Q: The target is a helix-turn-helix transcriptional regulator from Corynebacterium: MSHGYMTLMTQLDLIGTLEVAELLGVTRATVNRMVNEGTITPAGKIGARGIRLFTRAEIEKLAEAEAVA

The starting antibody Fv, numbered sequentially along each chain, is: VH: EVQLLESGGGLVQPGGSLRLSCAASGFTFSSYAMSWVRQAPGKGLEWVSSINKDGDYTYYADSVKGRFTISRDNSKNTLYLQMNSLRAEDTAVYYCARFGHLDSTSPEDEAVWGQGTTVTVSS VL: QAVLTQPASLSASPGASASLTCTLRSGIRVGDRPIYWYQQKPGSPPQYLLRYFSDSNKQQGSGVPSRFSGSKDASANAGILLISGLQSEDEADYYCMITYLGRAVFGGGTKLTVL

In silico complex, binder last:
């Protein structure tokens, strides 16, 4: 991982699909479906494989809005 | 064998404080989120607080927010709950729990409960 | 509206089957997440029974008899705990649980009586 990506991840509290799944209480398959449907949007991608990264704050905000609904 | 053992319960007056501890063994404690769950006499299970594996994020039920503080010491394999400004309605058995990784089918990731420690808030 | 709803009580005869439901509130889809199940006997802590997401993604607790199984009813938005071949020791309280936004959310529990 490049120096810039490591610094950005530390400052923005970036999390991967597994941690998003755990935070939302859903499976990783569900997280992938939510991304494909546009329900959540990655903050960015890393590496040649396009590993998705999310900001924890945005995931928590979405989940809080759903709990009220 | 995975084990969770709570301690620190007791009788306390309203407005008082207690600190609960949960000693963990038989697993890599620093790999798991941990939770406190309580049960008032004759009542169901009520989630109280959770903390992620690194201790960076904590979550509280509305009924305890601002009064209770969850923490962990991964070097000591110990989970804590600092309870301040206790009220009669906080009277319950308090359980330490590890719910495991929700997306794992591995037997080692199964949910585990401690034996509980009793907190009684009464004048 | 409660996040998880369980009937307060259920009775069944020894040797019969009991089907315990855990209904998720509208807006929280049962198909998206695992449902955890716990058994609790008087004077004892809860004990983990199983977790069910799908037939290919499930986990039986250590030492939990195979007569305990999980499933889902998508049309009712519910998780189901099936206990077959009921025995007197199955008389207990049963709780379902999901995790959500860093929290654990429990149903109100079902008291199972074996008569």

A: Every structure here is a prediction, and every binding outcome is inferred from those structures without any measurement.

Q: What happens in the first trial, heavy Tyr57→Asp in CDR-H2?

A: It ranks far lower than the start, which remains the working design. The tyrosine hydrogen-bonds to target Asp13 and lies against both that residue and target Arg56. With aspartate, no reliable binding arrangement emerges. Losing the ring probably removes useful packing, and the new negative charge may repel target Asp13.

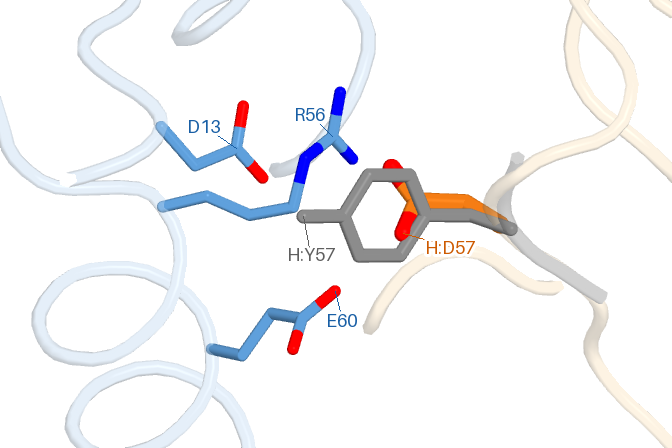
Heavy Tyr57→Asp is overlaid on the earlier pose, with the old side chain gray, the new one orange, and target Asp13, Arg56 and Glu60 blue. Throughout, dashed lines are the polar contacts of just the one model drawn; the text follows the consensus of the predictions, so the two can differ.

Q: What about light Arg29→Glu in CDR-L1?

A: That underperforms in silico and is dropped. The arginine sits near another positive charge, target Arg33, so reversing it looks attractive. Yet the variant's placement on the target becomes uncertain, and the contacts do not explain why.

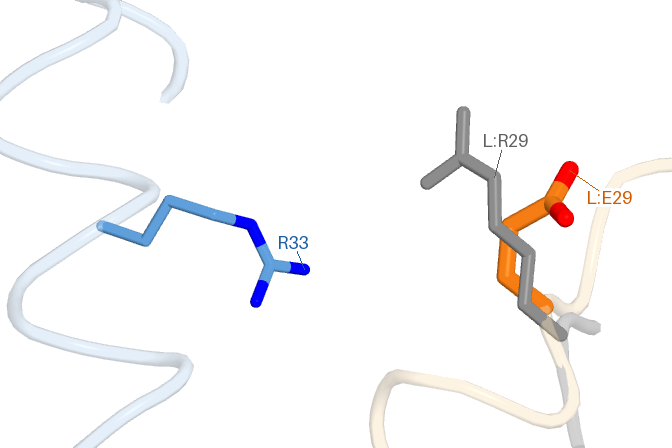
Light Arg29→Glu is shown with target Arg33.

Q: How does heavy Asn52→Ser + heavy Tyr59→Trp fare in CDR-H2?

A: The pair ranks far lower. Heavy Asn52 has no consistent target contact, while heavy Tyr59 hydrogen-bonds to target Arg56. The variant cannot be placed with confidence. Tryptophan is bulkier and lacks the hydroxyl, which may matter, but either substitution could be responsible.

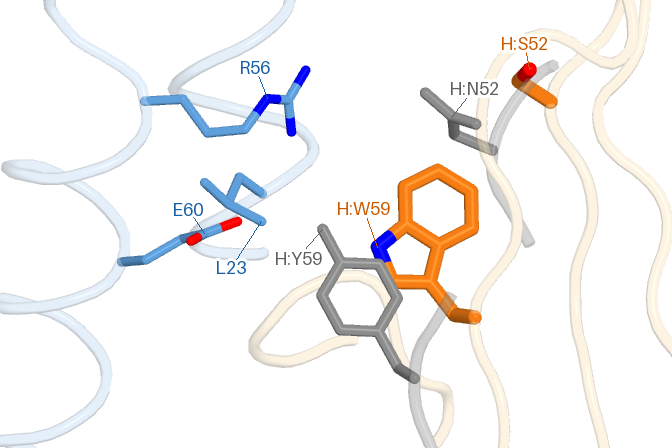
Heavy Asn52→Ser + heavy Tyr59→Trp appears with target Leu23, Arg56 and Glu60.

Q: And heavy Asp103→Tyr in CDR-H3?

A: It underperforms by a wide margin in silico. The aspartate rests against target Thr27 and holds target Arg28 through both a salt bridge and a hydrogen bond to its backbone. Tyrosine yields no dependable complex, plausibly because a large neutral ring cannot reproduce that compact, charged fit.

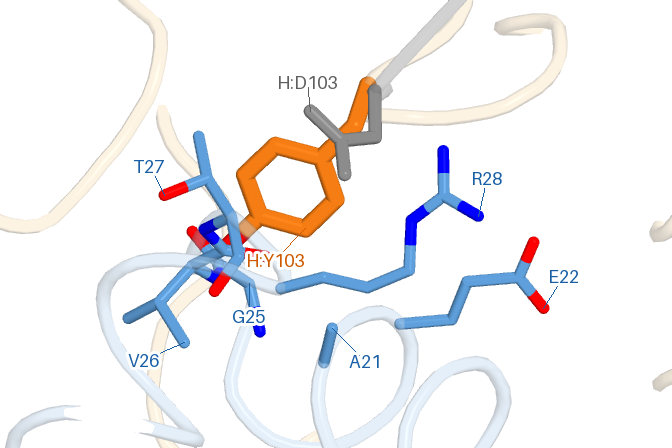
Heavy Asp103→Tyr is laid onto the earlier pose near target Val26, Thr27 and Arg28.

Q: What comes of heavy Tyr59→Gln + light Arg29→Tyr?

A: This ranks far below the working design. It replaces the tyrosine bonded to target Arg56 and removes the positive charge near target Arg33, leaving the binding geometry unresolved. Both positions have appeared in other losing variants, so the blame cannot be assigned to one.

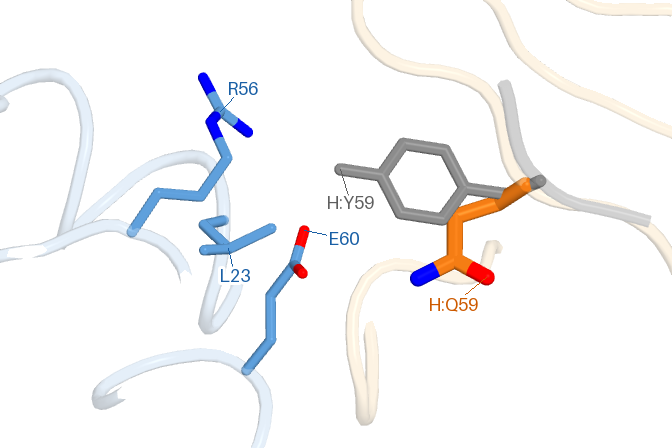
Heavy Tyr59→Gln is superimposed on the earlier pose with target Leu23, Arg56 and Glu60.

Q: Suppose the substitutions are heavy Tyr57→Glu + heavy Asp103→Gln?

A: The variant ranks far lower, so the starting sequence still stands. No trustworthy pose is available to interpret. Judging from the old contacts, glutamate would put an acid beside target Asp13, and glutamine would forfeit the salt bridge to target Arg28. This trial does not separate those costs.

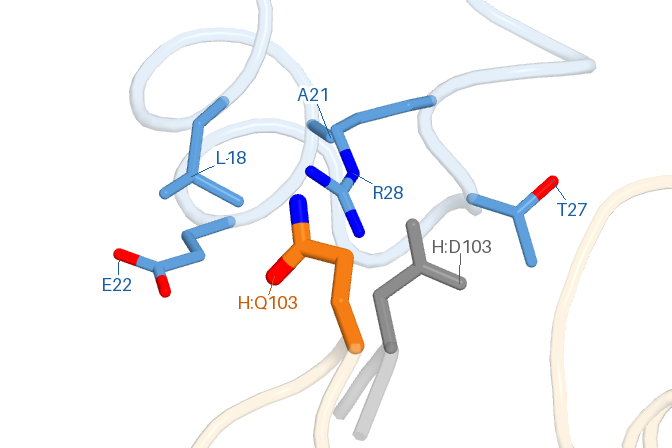
Heavy Asp103→Gln is overlaid on the earlier pose beside target Glu22, Thr27 and Arg28.

Q: What does light Tyr100→His do in CDR-L3?

A: It outperforms the start in silico and becomes the working design. Tyrosine hydrogen-bonds to the backbone of target Ala63 and Ala67 and leans on the latter. Histidine keeps the bond to target Ala63, packs there instead, and trades the other bond for one to the backbone of target Leu24. The smaller ring, with its two nitrogens, may be better suited to bridging these helical segments.

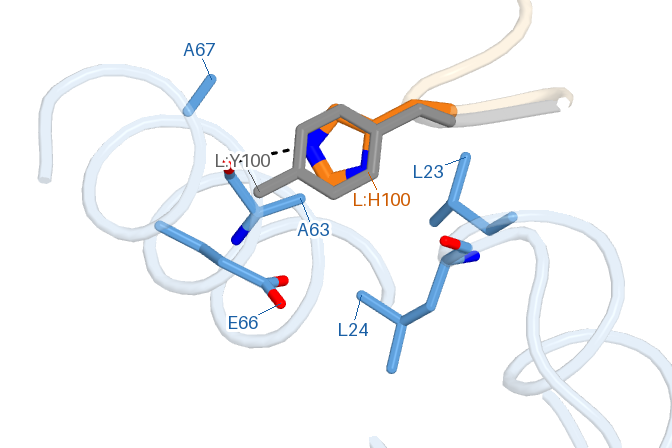
Light Tyr100→His is drawn with target Leu24, Ala63 and Ala67.

Q: On that background, how does heavy Asp103→Thr compare?

A: It ranks far lower. Here the aspartate touches target Thr27 and Arg28, with hydrogen bonds and a salt bridge to the arginine. Threonine is small and polar, yet gives no well-defined complex. With tyrosine also losing, this suggests that the negative charge matters.

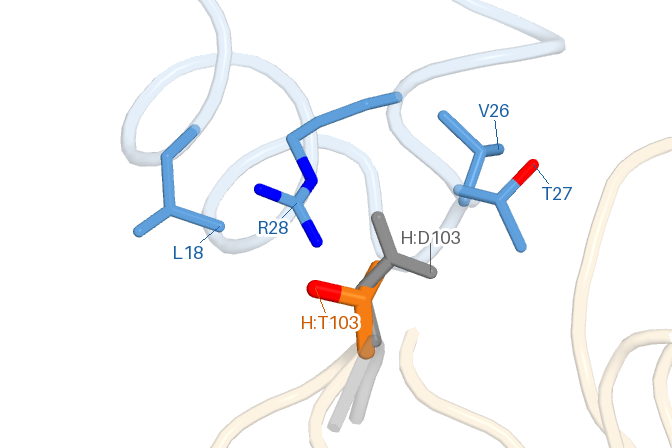
Heavy Asp103→Thr is laid over the earlier pose with target Leu18, Val26, Thr27 and Arg28.

Q: What about light Gly31→Arg in CDR-L1?

A: The ranking is essentially unchanged, and glycine stays. It only grazes target Thr30, while arginine brings a positive charge near target Arg33. A flexible side chain may accommodate that repulsion, but it finds no favorable partner.

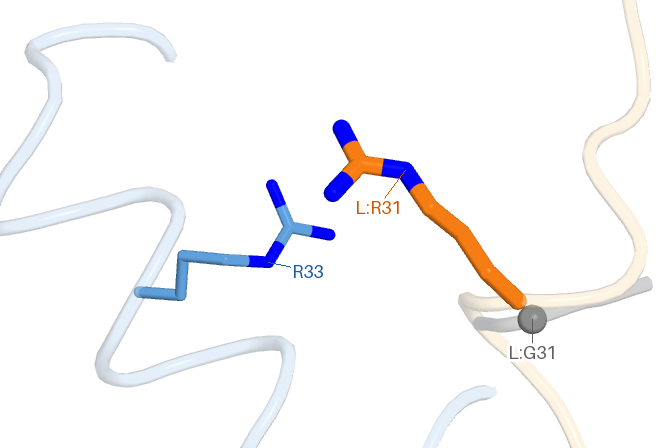
Light Gly31→Arg appears beside target Arg33.

Q: And at the neighboring position, light Asp32→Trp?

A: That underperforms in silico and is not kept. Aspartate forms a salt bridge with target Arg33, sits against target Thr30 and bonds to that threonine through its own backbone. Tryptophan retains the threonine contacts, reaches target Met34 and adds a main-chain hydrogen bond with target Thr27. However, the salt bridge disappears, as does the packing of light Pro34 against target Thr27. Those losses apparently outweigh the gains.

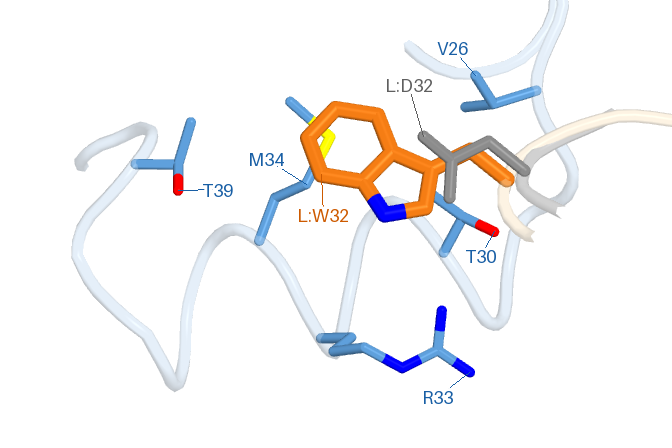
Light Asp32→Trp is shown with target Thr30, Arg33 and Met34.

Q: How does light Gly102→Met in CDR-L3 turn out?

A: It ranks higher and joins light His100 in the working design. Glycine hardly reaches target Leu23, whereas methionine settles against it, probably supplying hydrophobic contact that was missing. Elsewhere, light Val3 now meets target Val68, and light Asp32 gains a backbone-to-backbone hydrogen bond with target Thr27.

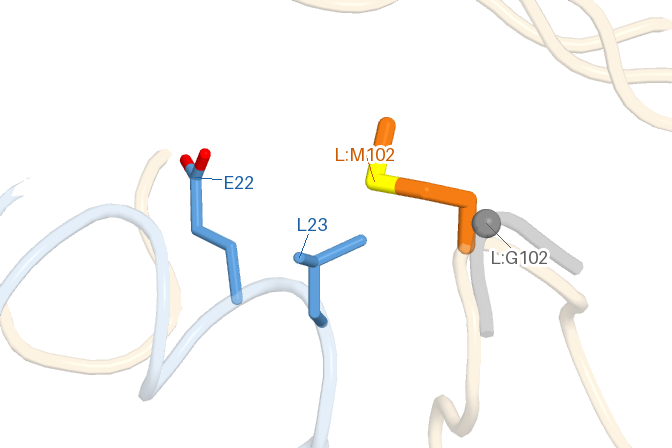
Light Gly102→Met is drawn beside target Glu22 and Leu23.

Q: What follows from heavy Leu102→Gln + light Phe53→His, in CDR-H3 and CDR-L2?

A: The pair ranks about level with the working design and is not adopted. Leucine covers target Gly25 and Val26. Glutamine instead hydrogen-bonds to the backbone of target Ala21 and Val26 and touches target Glu22. Either ring at light position 53 rests on target Thr27. Packing is lost between heavy Asp103 and target Arg28, and between light Val3 and target Val68, so gains and losses may cancel.

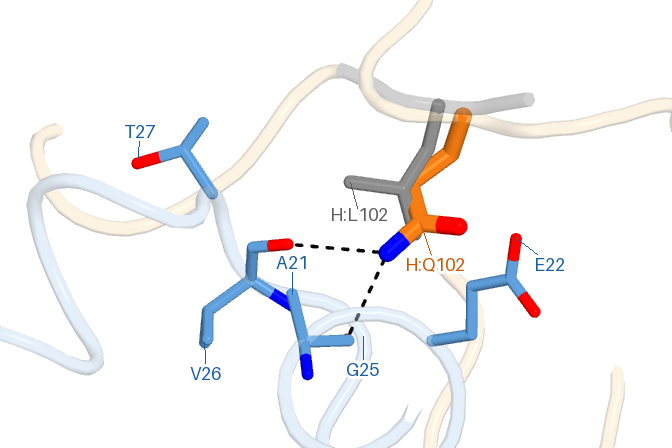
Heavy Leu102→Gln appears with target Ala21, Glu22, Gly25 and Val26.

Q: What if the pairing is heavy His101→Tyr + light Phe53→His?

A: This outperforms the working design in silico, and both substitutions carry forward. In CDR-H3, heavy position 101 exchanges a hydrogen bond to target Glu22 for packing against it. Heavy Leu102 also gains packing and a backbone hydrogen bond to that glutamate, though heavy Asp103 loses its packing against target Arg28. Light His53 preserves the contact with target Thr27. A closer fit around the glutamate may explain the gain, but neither substitution is tested alone.

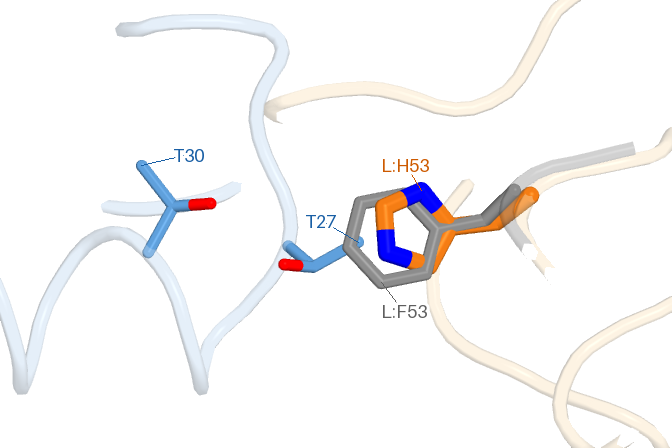
Light Phe53→His is shown with target Thr27 and Thr30.

Q: How about light Leu101→Asp in CDR-L3?

A: It ranks far lower. The leucine lies against target Glu60, Ala63 and Glu64, while its backbone bonds to that of target Leu23. With aspartate, the antibody has no convincing placement. A shorter, negative side chain would likely lose packing and repel both glutamates.

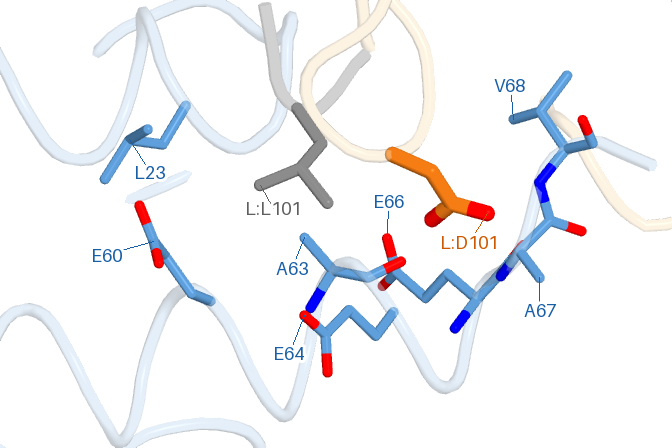
Light Leu101→Asp is overlaid on the earlier pose among target Leu23, Glu60, Ala63 and Glu64.

Q: What is the effect of light Asp32→Gly?

A: In silico it underperforms heavily. Glycine has no side chain to pair with target Arg33 or lean on target Thr30, and the pose becomes unreliable. It may also loosen a loop whose backbone bonds to the target. That would fit the milder loss with tryptophan, which still packs and makes those bonds.

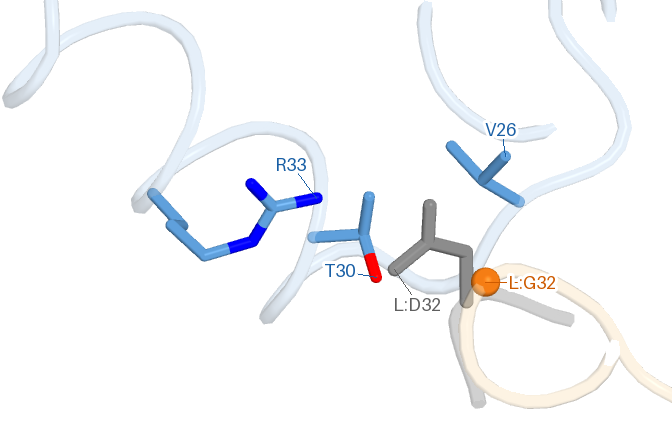
Light Asp32→Gly is superimposed on the earlier pose with target Val26, Thr30 and Arg33.

Q: And light His100→Lys?

A: Lysine ranks lower, so histidine stays. The ring bonds to the backbone of target Leu24 and Ala63 and now nestles against target Ala63, Glu66 and Val68. Lysine lies along target Glu66 and Ala67, forming a salt bridge with the glutamate. That charge pair seems insufficient to replace the backbone bonds.

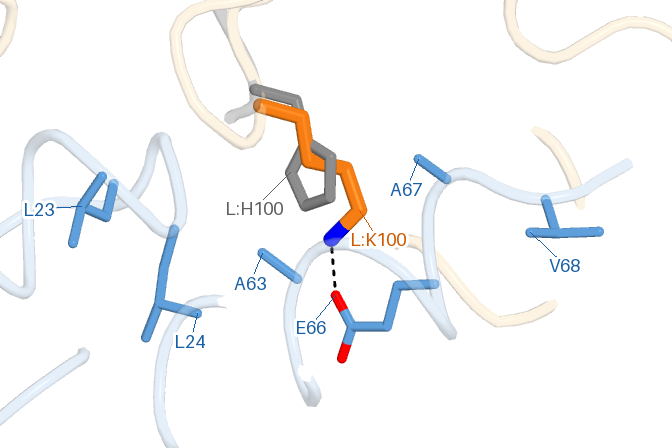
Light His100→Lys is drawn with target Leu24, Ala63, Glu66 and Ala67.

Q: What about light His100→Tyr + light Met102→Gly, restoring both starting residues?

A: The reversal ranks far lower and is discarded. Tyrosine returns to the backbone of target Ala63 and Ala67, giving up target Leu24, and glycine leaves target Leu23 almost untouched. This agrees with the earlier trials in which histidine and methionine each helped.

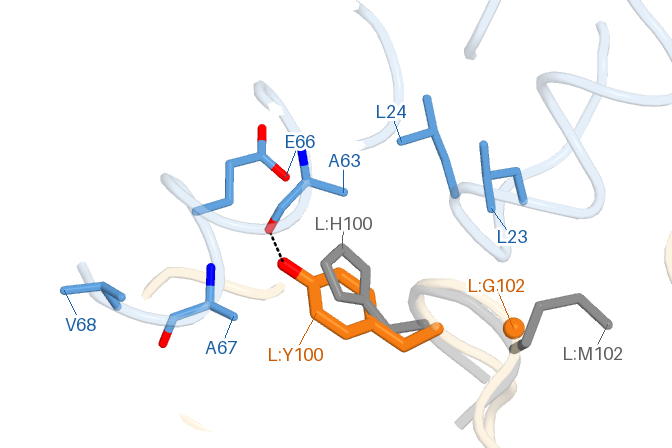
Light His100→Tyr + light Met102→Gly appears with target Leu23, Leu24, Ala63 and Ala67.

Q: Which design is best overall?

A: The one carrying heavy His101→Tyr + light Phe53→His + light Tyr100→His + light Gly102→Met. It ranks far higher than the start, and its interface is predicted with confidence. Its sequence is: VH: EVQLLESGGGLVQPGGSLRLSCAASGFTFSSYAMSWVRQAPGKGLEWVSSINKDGDYTYYADSVKGRFTISRDNSKNTLYLQMNSLRAEDTAVYYCARFGYLDSTSPEDEAVWGQGTTVTVSS VL: QAVLTQPASLSASPGASASLTCTLRSGIRVGDRPIYWYQQKPGSPPQYLLRYHSDSNKQQGSGVPSRFSGSKDASANAGILLISGLQSEDEADYYCMITHLMRAVFGGGTKLTVL

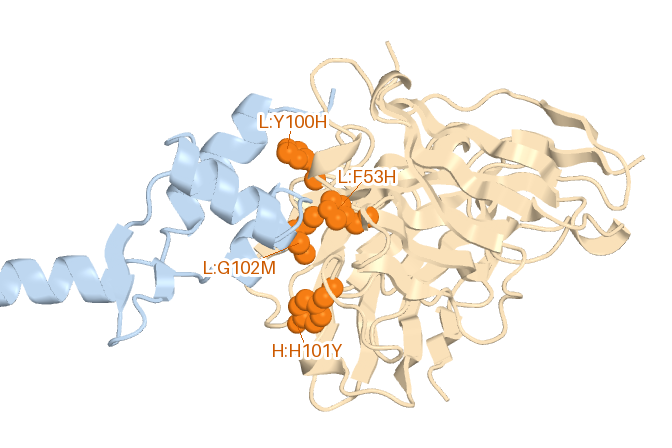
The final complex shows the target in pale blue, the binder in pale orange and the substituted side chains as orange spheres.

Q: What does this target want from a binder?

A: The predictions favor aspartates at heavy 103 and light 32, facing target Arg28 and Arg33. In CDR-L3, they favor light His100 for bonding to the target's backbone, with hydrophobic light Leu101 against the helix around target Ala63 and light Met102 against target Leu23.

They also favor keeping the ring and hydroxyl of heavy Tyr57 beside target Asp13 and Arg56. Support is less direct for heavy Tyr59, which ends up bonded to target Glu60, and for heavy Tyr101 and light His53, which rest on target Glu22 and Thr27, because these positions change only in paired substitutions.

The predictions disfavor acids at heavy 57 and light 101, where the target has its own, and neutral replacements for either key aspartate. Charge matching alone is a poor guide, however: light Glu29 and light Lys100 both look complementary to the target, yet both rank lower.